The target is the Hpt domain-containing protein from Mesorhizobium.

Target sequence: MVQNSIFQPVFAPSGEASGGKNMASAPIDITHLAQQTMNDAELQREVLLIFIDQLAAARREIPAAEGEDRTRLAHKLKGAARAVGAFALSDCAERLMLQPDDAQALKQLDGLADEASRFAQLLAG

Starting nanobody (both chains are numbered sequentially): DVQLVESGGGLVQPGGSLRLSCAASESLSSNDLLAWYRQGPGEQRELVAVITDEDKKKYADSVKGRFTISRDNAKNMVYLLMSNLRPEDTAVYYCNRIFWDPWGQGTQVTVSS

Predicted starting complex, target first:
């Protein structure tokens, strides 16, 4: 109950017209996540806990890496983020994968990873 | 780092059984969630079964009671025992850690008369 009170979904202005597809302001697409975890609440929680650890590692390791190492780390984050439905984060990771020296994308990635981590923690309870 | 290679697929009649194997190239982390996925013709890859380090097992509704996931950490193996197979189970089956790439080539299961 408190988890639902803390989490307040941000509805897209035109979401109703298309049947509620794509909650653009949410850090994680909850419908996608539920589908990827077979609508199993226990599995979803375990997956979210793993994702939170991966975000913490990425936030430390990606800024500390460069070149091909950063590309590899960004590719890993892109895949994990896409799998859970953190699509904005996944897109930003792809930019770093393609251009590992993009300082603006690196800064944006940290902010997006922080938002996704906080959201995932609230969902996992 | 860790590569997972699937095997054991084949052609089987409806009602039959198959055991799929997944060999890991090195020891799997104790915290890994190991899974079998499948992708039917023209379909998206879907999660079929998951096993945790504590041997908790979860299944998609479409396979509950018919499929069993297991693992043997000493051999670095993950298994999927499929029973009472139906034509709808026809797919390429993949073994992977939850949310990780790269994917293996998979193993084809075809259920047909």
């Amino acid at each position: 109950m408190v988890q639902n009170s803390i989490f307040q979904p941000v509805f897209a202005p035109s979401g109703e017209a298309s049947g509620g597809k794509n909650m653009a302001s949410a850090p994680i697409d909850i419908t996608h996540l539920a589908q990827q975890t077979m609508n199993d609440a226990e599995l979803q929680r375990e997956v979210l806990l793993i994702f939170i650890d991966q975000l913490a590692a990425a936030r430390r390791e990606i800024p500390a890496a460069e070149g091909e190492d950063r590309t590899r780390l960004a590719h890993k984050l892109k895949g994990a983020a896409r799998a859970v439905g953190a699509f904005a984060l996944s897109d930003c990771a792809e930019r770093l994968m393609l251009q590992p020296d993009d300082a603006q994308a690196l800064k944006q990635l940290d902010g997006l990873a922080d938002e996704a981590s906080r959201f995932a923690q609230l969902l996992a309870g | 780092d860790v590569q997972l290679v699937e095997s054991g697929g084949g052609l089987v009649q409806p009602g039959g059984s198959l055991r799929l194997s997944c060999a890991a190239s090195e020891s799997l982390s104790s915290n890994d969630l190991l899974a079998w996925y499948r992708q039917g013709p023209g379909e998206q890859r879907e999660l079929v079964a998951v096993i945790t380090d504590e041997d908790k097992k979860k299944y998609a509704d479409s396979v509950k009671g018919r499929f069993t996931i297991s693992r043997d950490n000493a051999k670095n193996m993950v298994y999927l025992l499929m029973s009472n197979l139906r034509p709808e189970d026809t797919a390429v089956y993949y073994c992977n850690r939850i949310f990780w790439d790269p994917w293996g080539q998979g193993t084809q299961v075809t259920v047909s008369s």

All structures and binding effects described here were computed, and only experiments could confirm them.

## Design 1: Y59R

With the CDR2 mutation Y59R, predicted binding was weaker than for the starting nanobody, which remained the running best. The binder's Y59 had only grazed the target's loop residue M38, and the arginine variant could not be placed reliably on the target. So faint a contact hardly explains the loss, and the tyrosine may instead have supported the nanobody's own structure.

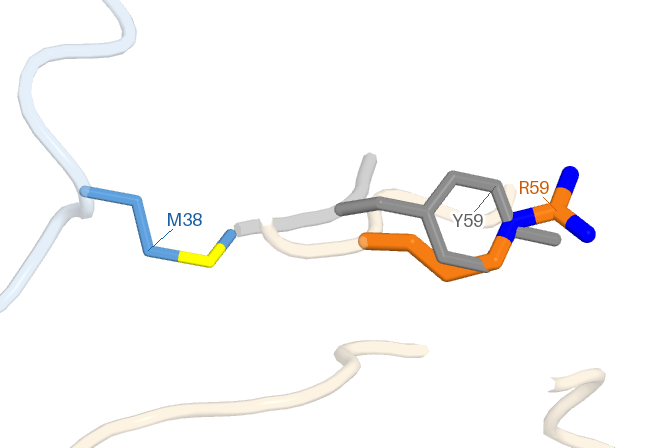
Y59R beside target M38, with the old side chain in gray, the new one in orange and target residues in blue. Throughout, dashed lines are the polar contacts of just the one model drawn; the text goes by what most predictions agree on, which may be fewer bonds.

## Design 2: Y59F/D101T

Y59F/D101T left predicted affinity essentially unchanged and was not kept. Phenylalanine brushed target M38 as tyrosine had, suggesting that the hydroxyl was dispensable. In CDR3, D101 had lain at the fringe of target H75 and G79. In a shifted pose, threonine added only a marginal approach to target S5.

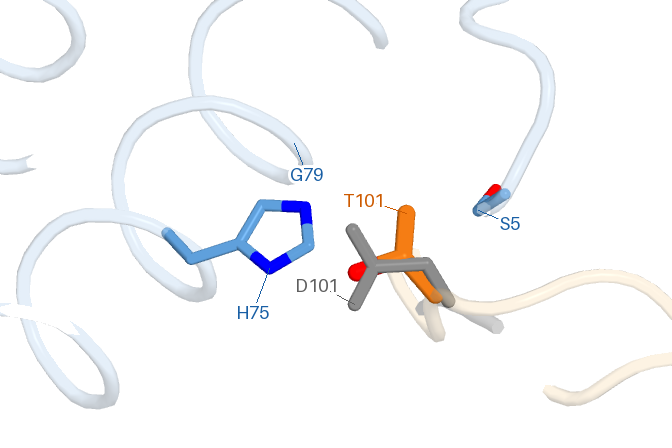
D101T near target S5, H75 and G79, with the old binder superimposed on the new pose.

## Design 3: Y59V

Y59V was predicted to destabilize the complex, so the starting sequence stood. Valine retained the faint contact with target M38, and the binder's K58 now packed against that methionine, but binder K56 lost its salt bridge to target E42. Replacing a broad ring with a small branched side chain may have disturbed the neighboring CDR2 residues.

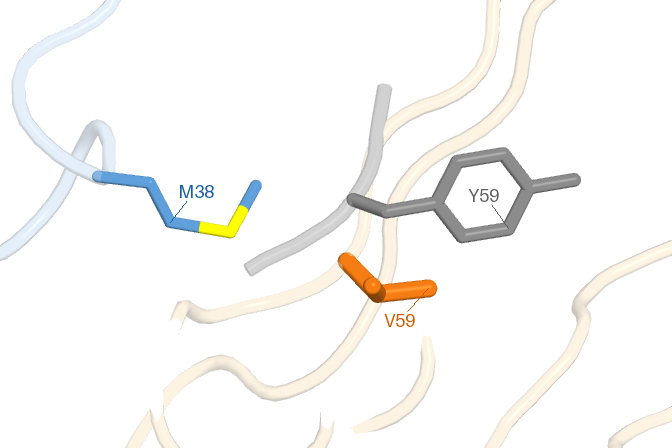
Y59V next to target M38.

## Design 4: T52M/W100Y

T52M/W100Y ranked higher and became the running best. In CDR2, T52 had scarcely reached target E46, whereas methionine packed against E42, L43 and E46 on the target helix. A longer nonpolar side chain can cover both a leucine and the aliphatic stems of glutamates. In CDR3, tyrosine gave up the tryptophan's packing on target Q54 and found no steady partner as the pose shifted. The new contacts pointed to M52 as the source of the gain, although the two mutations were not separated.

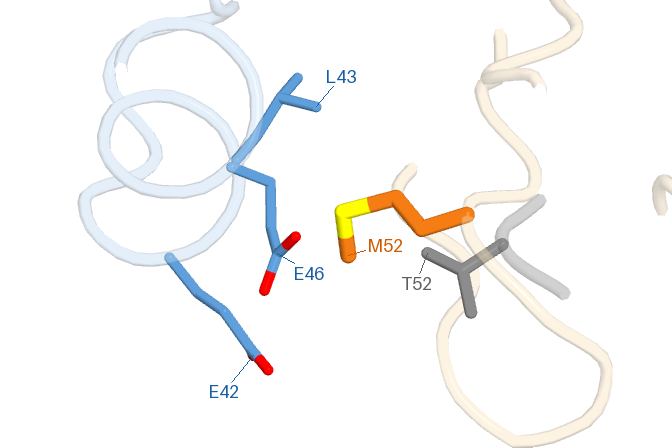
T52M against target E42, L43 and E46.

## Design 5: Y59D/F99W

Predicted binding was much weaker with Y59D/F99W, and the pair was discarded. In the running best, F99 of CDR3 lay on a hydrophobic patch formed by target V47, I50, F51, A80, A83 and V84, while binder Y59 just grazed target M38. The variant had no dependable pose. Tryptophan may have been too large for the patch, but aspartate also removed the ring at position 59, so either mutation could have been responsible.

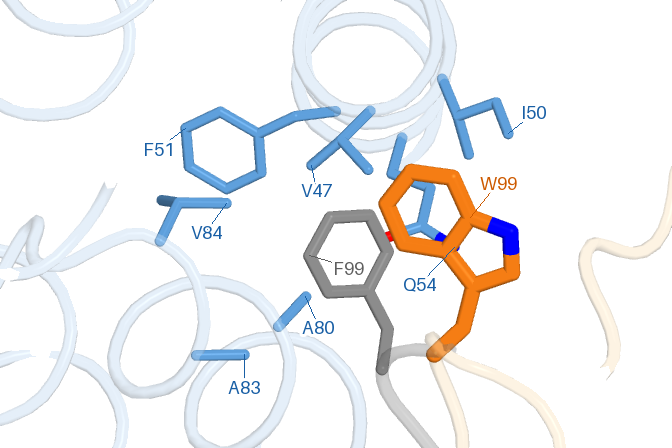
F99W among target V47, I50, F51, A80, A83 and V84, with the variant superimposed on the earlier design's pose.

## Design 6: D101E

D101E made no appreciable difference to predicted affinity, and the running best stayed the same. Aspartate had made only a glancing contact with target H75. The longer glutamate also approached target R82 in a shifted pose, but formed no salt bridge with it despite their opposite charges.

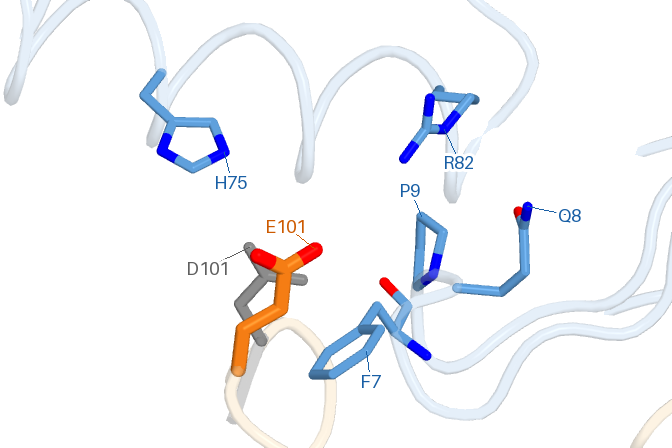
D101E near target H75 and R82, with the old binder superimposed on the new pose.

## Design 7: F99L

The single mutation F99L was expected to enhance affinity and was carried forward. Leucine kept the phenylalanine's packing on target V47, I50, F51, A80 and V84, gave up A83, and made a backbone hydrogen bond to target Q54. As the pose adjusted, binder L33 in CDR1 packed on target E46 and binder I98 on target V47. The smaller, more flexible side chain probably allowed its neighbors to settle closer while still covering the hydrophobic patch.

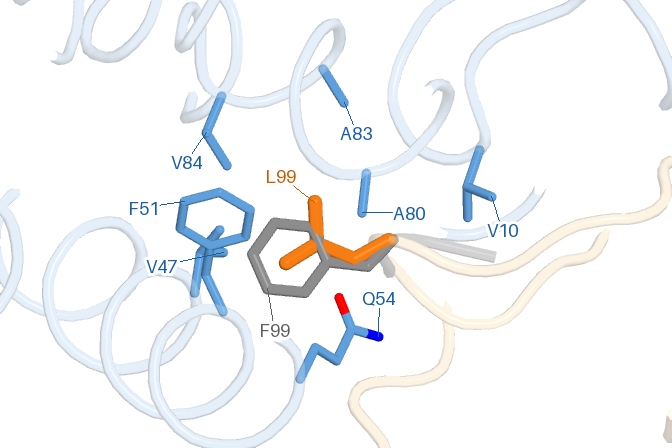
F99L among target V47, F51, Q54, A80, A83 and V84, with the old binder superimposed on the new pose.

## Design 8: N96E/L99T

N96E/L99T ranked about level with the running best and was not adopted. Binder position 96, in CDR3, had no stable target contact with either side chain. Threonine at 99 lost most of the leucine's packing but retained target A80 and hydrogen-bonded to target Q54, on which binder Y100 now packed. These interactions at the polar edge of the patch may have offset the lost hydrophobic contact.

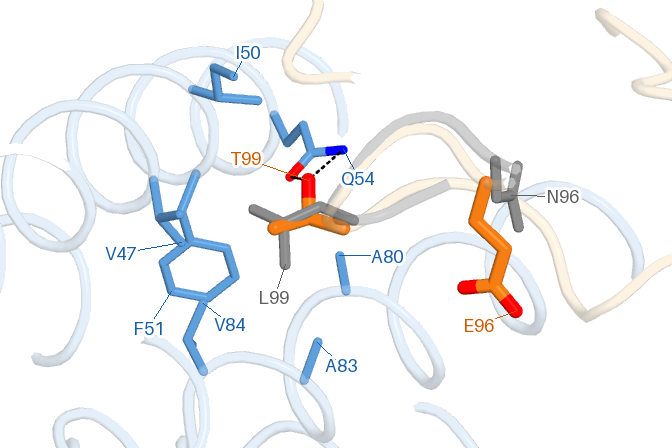
L99T and N96E, shown with target V47, I50, F51, Q54 and A80.

## Design 9: R97F/L99I

Predicted affinity was lower for R97F/L99I, which was set aside. Neither arginine nor phenylalanine at CDR3 position 97 engaged the target steadily. In a shifted pose, I99 still covered target V47, I50, F51 and V84 and now packed on Q54 and A83, but it lost A80 and the backbone hydrogen bond to Q54. Isoleucine branches closer to the backbone than leucine and may have fitted differently, though an indirect effect of R97F on the loop was equally possible.

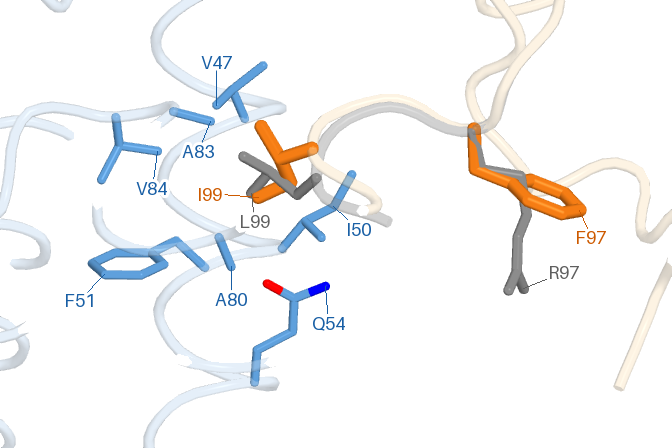
L99I and R97F, shown with target V47, I50, F51, Q54, A83 and V84.

## Design 10: Y59H/L99F

Y59H/L99F was predicted to destabilize the complex severely and went no further. Histidine, like tyrosine, only skimmed target M38. The restored phenylalanine spread across the hydrophobic patch, adding packing on target Q54 and A83, but lost the backbone hydrogen bond to Q54. The pose moved, separating binder M52 from target E42 and binder I98 from target V47. Broader contact at one position thus coincided with poorer packing elsewhere. The loss exceeded the gain from F99L alone, suggesting that H59 also contributed.

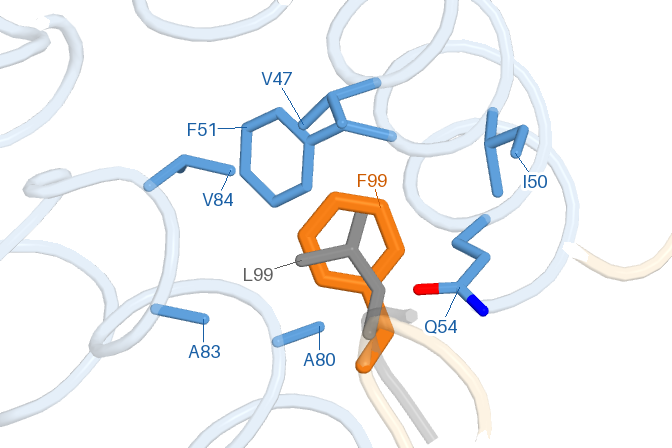
L99F against target V47, I50, F51, Q54, A80, A83 and V84.

## Design 11: Y59F/Y100F

For Y59F/Y100F, predicted binding was about as strong as before, and the running best was retained. Each mutation removed a hydroxyl and preserved an aromatic ring. The pose shifted, but F59 still brushed target M38, and F100 remained at the edge of target Q54 with a new, faint approach to K76. Neither hydroxyl appeared to matter much.

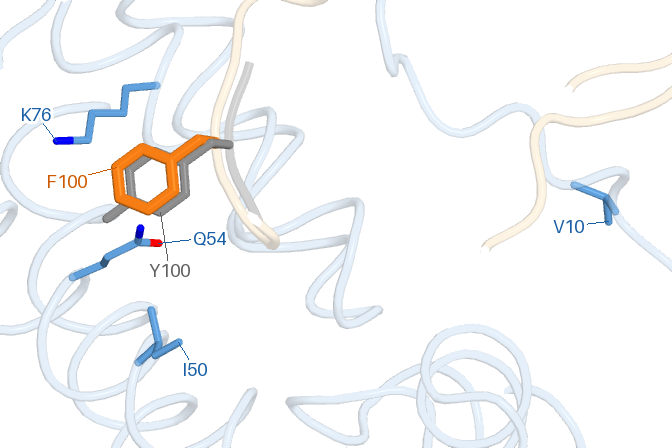
Y100F near target Q54 and K76.

## Design 12: L99D/Y100K

L99D/Y100K ranked far lower and was dropped. In the altered pose, aspartate kept the backbone hydrogen bond to target Q54 but none of the leucine's packing on V47, I50, F51, A80 and V84. Lysine at 100 stayed as peripheral to target Q54 as tyrosine had been. The likeliest cause was the carboxylate, which is much more costly to remove from water beside a nonpolar surface than the neutral threonine of design 8.

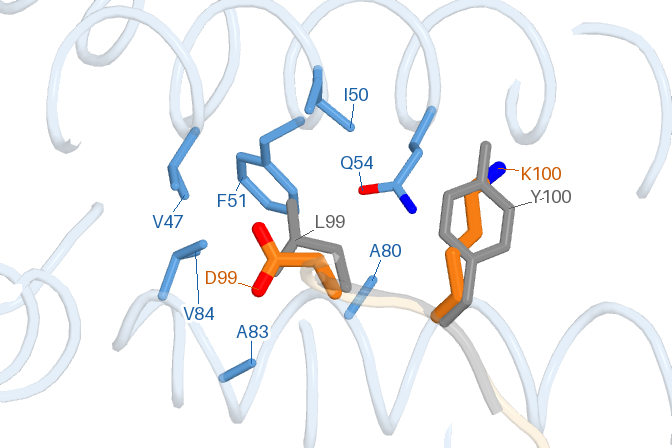
L99D and Y100K, shown with target V47, I50, F51, Q54, A80 and V84.

## Design 13: N31S/I98D

The pair N31S/I98D was expected to reduce affinity and was not retained. Serine in CDR1 lost the asparagine's slight contact with target I50. In CDR3, aspartate left the isoleucine's place on target V47, packing on I50 and making a backbone hydrogen bond to Q54 instead. Binder Y100 gained packing on target K76 as the pose changed, but binder L99 lost target I50 and F51, and binder M52 lost target E42. A charge at position 98 may have pulled the loop away from the hydrophobic patch.

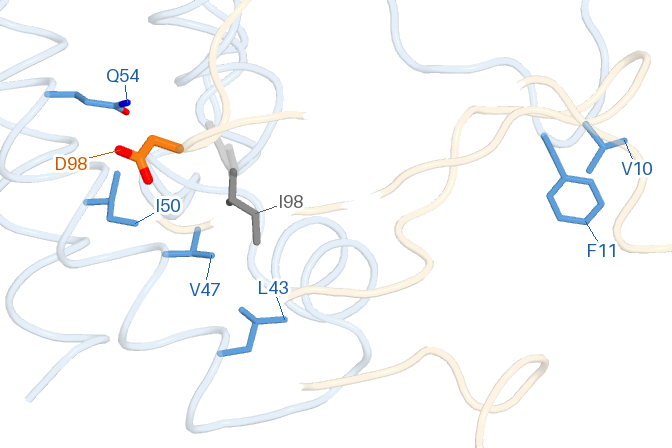
I98D near target V47, I50 and Q54.

## Design 14: V50I

V50I gave lower predicted affinity, so valine stayed. Both side chains at this CDR2 position packed on target L43, and the extra carbon gained no new partner. Instead, the pose shifted and binder K58 lost its packing on target E42. Valine apparently already filled the available space.

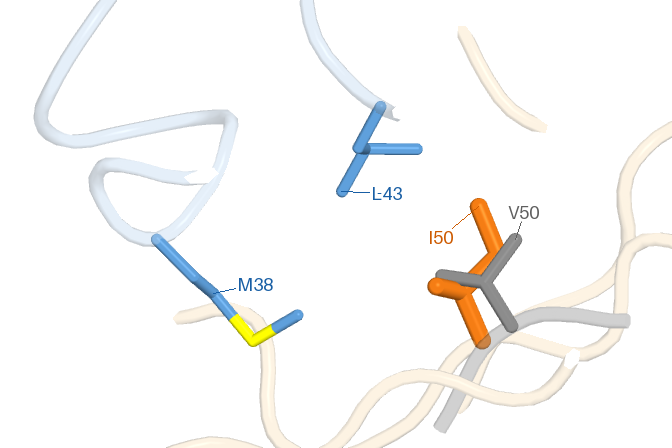
V50I beside target M38 and L43.

## Design 15: M52L/D101V

M52L/D101V was predicted to stabilize the complex and became the new running best. Leucine retained the methionine's packing on target E42 and E46, though not L43 in this model. Valine exchanged the hydrogen bond that D101 had by then formed with target H75 for packing on target K76. Leucine has fewer rotatable bonds to immobilize than methionine, and valine can lie along a lysine's nonpolar stem, so either mutation could have helped.

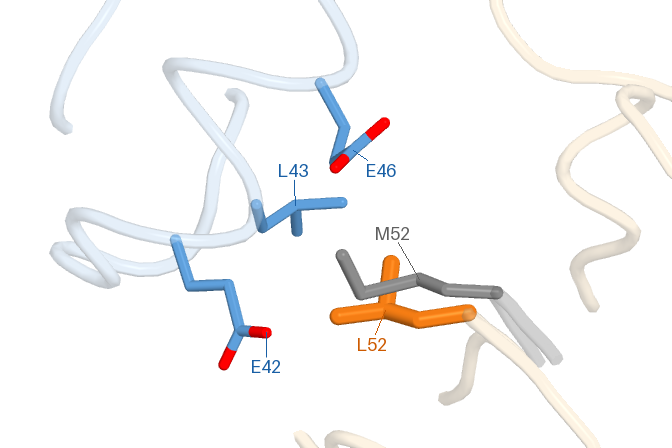
M52L alongside target E42, L43 and E46.

## Design 16: D53S/I98M

Predicted binding was stronger with D53S/I98M, and both mutations were carried forward. In CDR2, D53 had lacked a steady target contact, whereas serine hydrogen-bonded to target E46. This plausibly replaced repulsion between two acids with a favorable pairing. Methionine at 98 preserved the packing on target V47, while binder L33 also reached V47 and binder V101 packed on target H75. The share due to each mutation was unresolved.

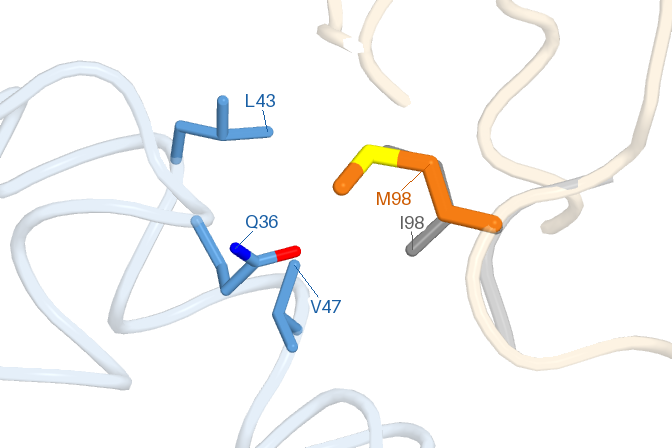
I98M near target Q36, L43 and V47.

## Design 17: L33H/L99F

With L33H/L99F, predicted affinity was much lower, and the running best held. In CDR1, L33 had packed on target E46, V47 and I50, but the more polar histidine only grazed E46 and I50. F99 gained target A80 and A83 while losing F51. Binder M98 picked up target L43, yet binder L52 lost its packing on target E42 and E46, and binder S53 lost its hydrogen bond to E46. Together, the mutations appeared to loosen the hold of CDR1 and CDR2 on this helix.

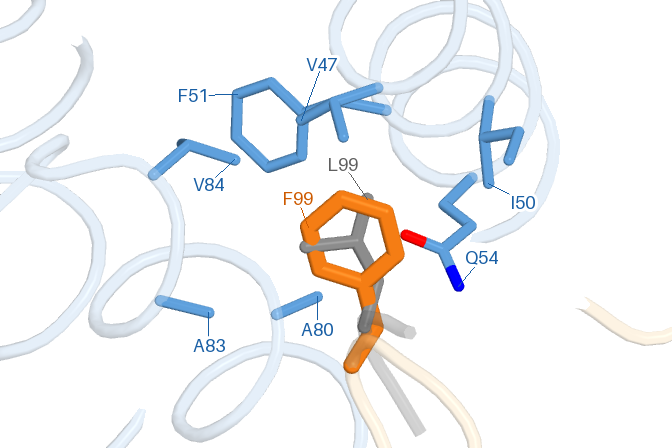
L99F among target V47, I50, F51, A80, A83 and V84.

## Design 18: K56H/L99Q

K56H/L99Q ranked lower and was not kept. In CDR2, histidine replaced the lysine's packing and salt bridge with target E42 by a hydrogen bond. Glutamine at 99 still packed on target V47 and I50 and hydrogen-bonded to Q54 and the backbone of A80, but lost F51 and V84. Binder M98 gained target L43, while binder L52 and S53 lost their interactions with target E46 and binder V101 its packing on target H75. The new polar contacts apparently did not repay these losses.

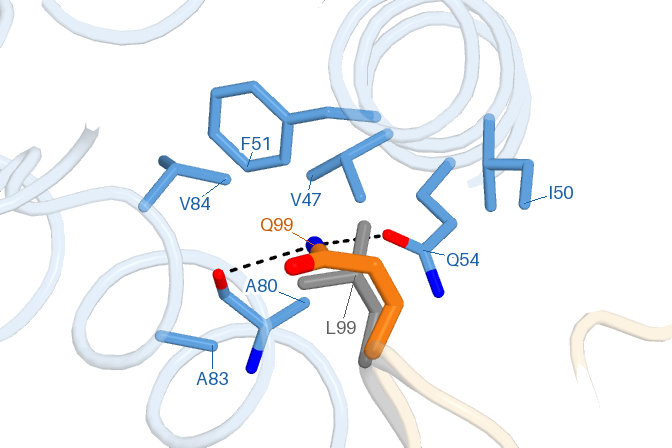
L99Q among target V47, I50, F51, Q54, A80 and V84.

## What the predictions favored

Design 16 was the best overall, carrying T52L/D53S/I98M/F99L/W100Y/D101V. Its interface was modelled with confidence, and its predicted binding was much stronger than that of the starting nanobody.

Final sequence: DVQLVESGGGLVQPGGSLRLSCAASESLSSNDLLAWYRQGPGEQRELVAVILSEDKKKYADSVKGRFTISRDNAKNMVYLLMSNLRPEDTAVYYCNRMLYVPWGQGTQVTVSS

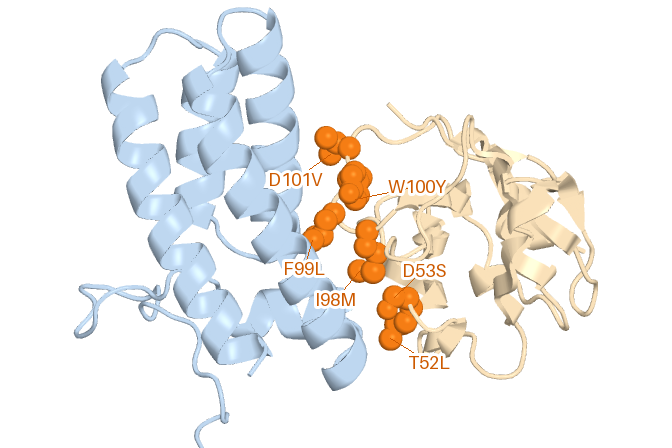
The final complex, with the target in pale blue, the binder in pale orange and the side chains that differ from the start as orange spheres.

The predictions favored moderately sized aliphatic side chains over the target's hydrophobic helical surface. Binder L99 covered target V47, I50, F51 and V84, supported by binder L33 on E46, V47 and I50 and binder M98 on V47. At the margins, binder V101 rested on target H75 and K76, and framework residue L47 on target M38.

Along the target's acidic stretch, they favored a mixture of packing and complementary polar groups in CDR2. Binder V50 fitted target L43, L52 lay across target E42, L43 and E46, and S53 hydrogen-bonded to target E46. Binder K56 formed a salt bridge to target E42, and K58 to both D40 and E42. At position 59, tyrosine or phenylalanine was preferred despite making little direct contact.

Single mutations argued against phenylalanine at binder position 99, isoleucine at 50, and arginine or valine at 59. Paired mutations gave less certain grounds for avoiding aspartate at 98 or 99, tryptophan, isoleucine or glutamine at 99, and histidine at 33, 56 or 59. Overall, the predictions favored side chains that fitted their own site while leaving neighboring contacts intact.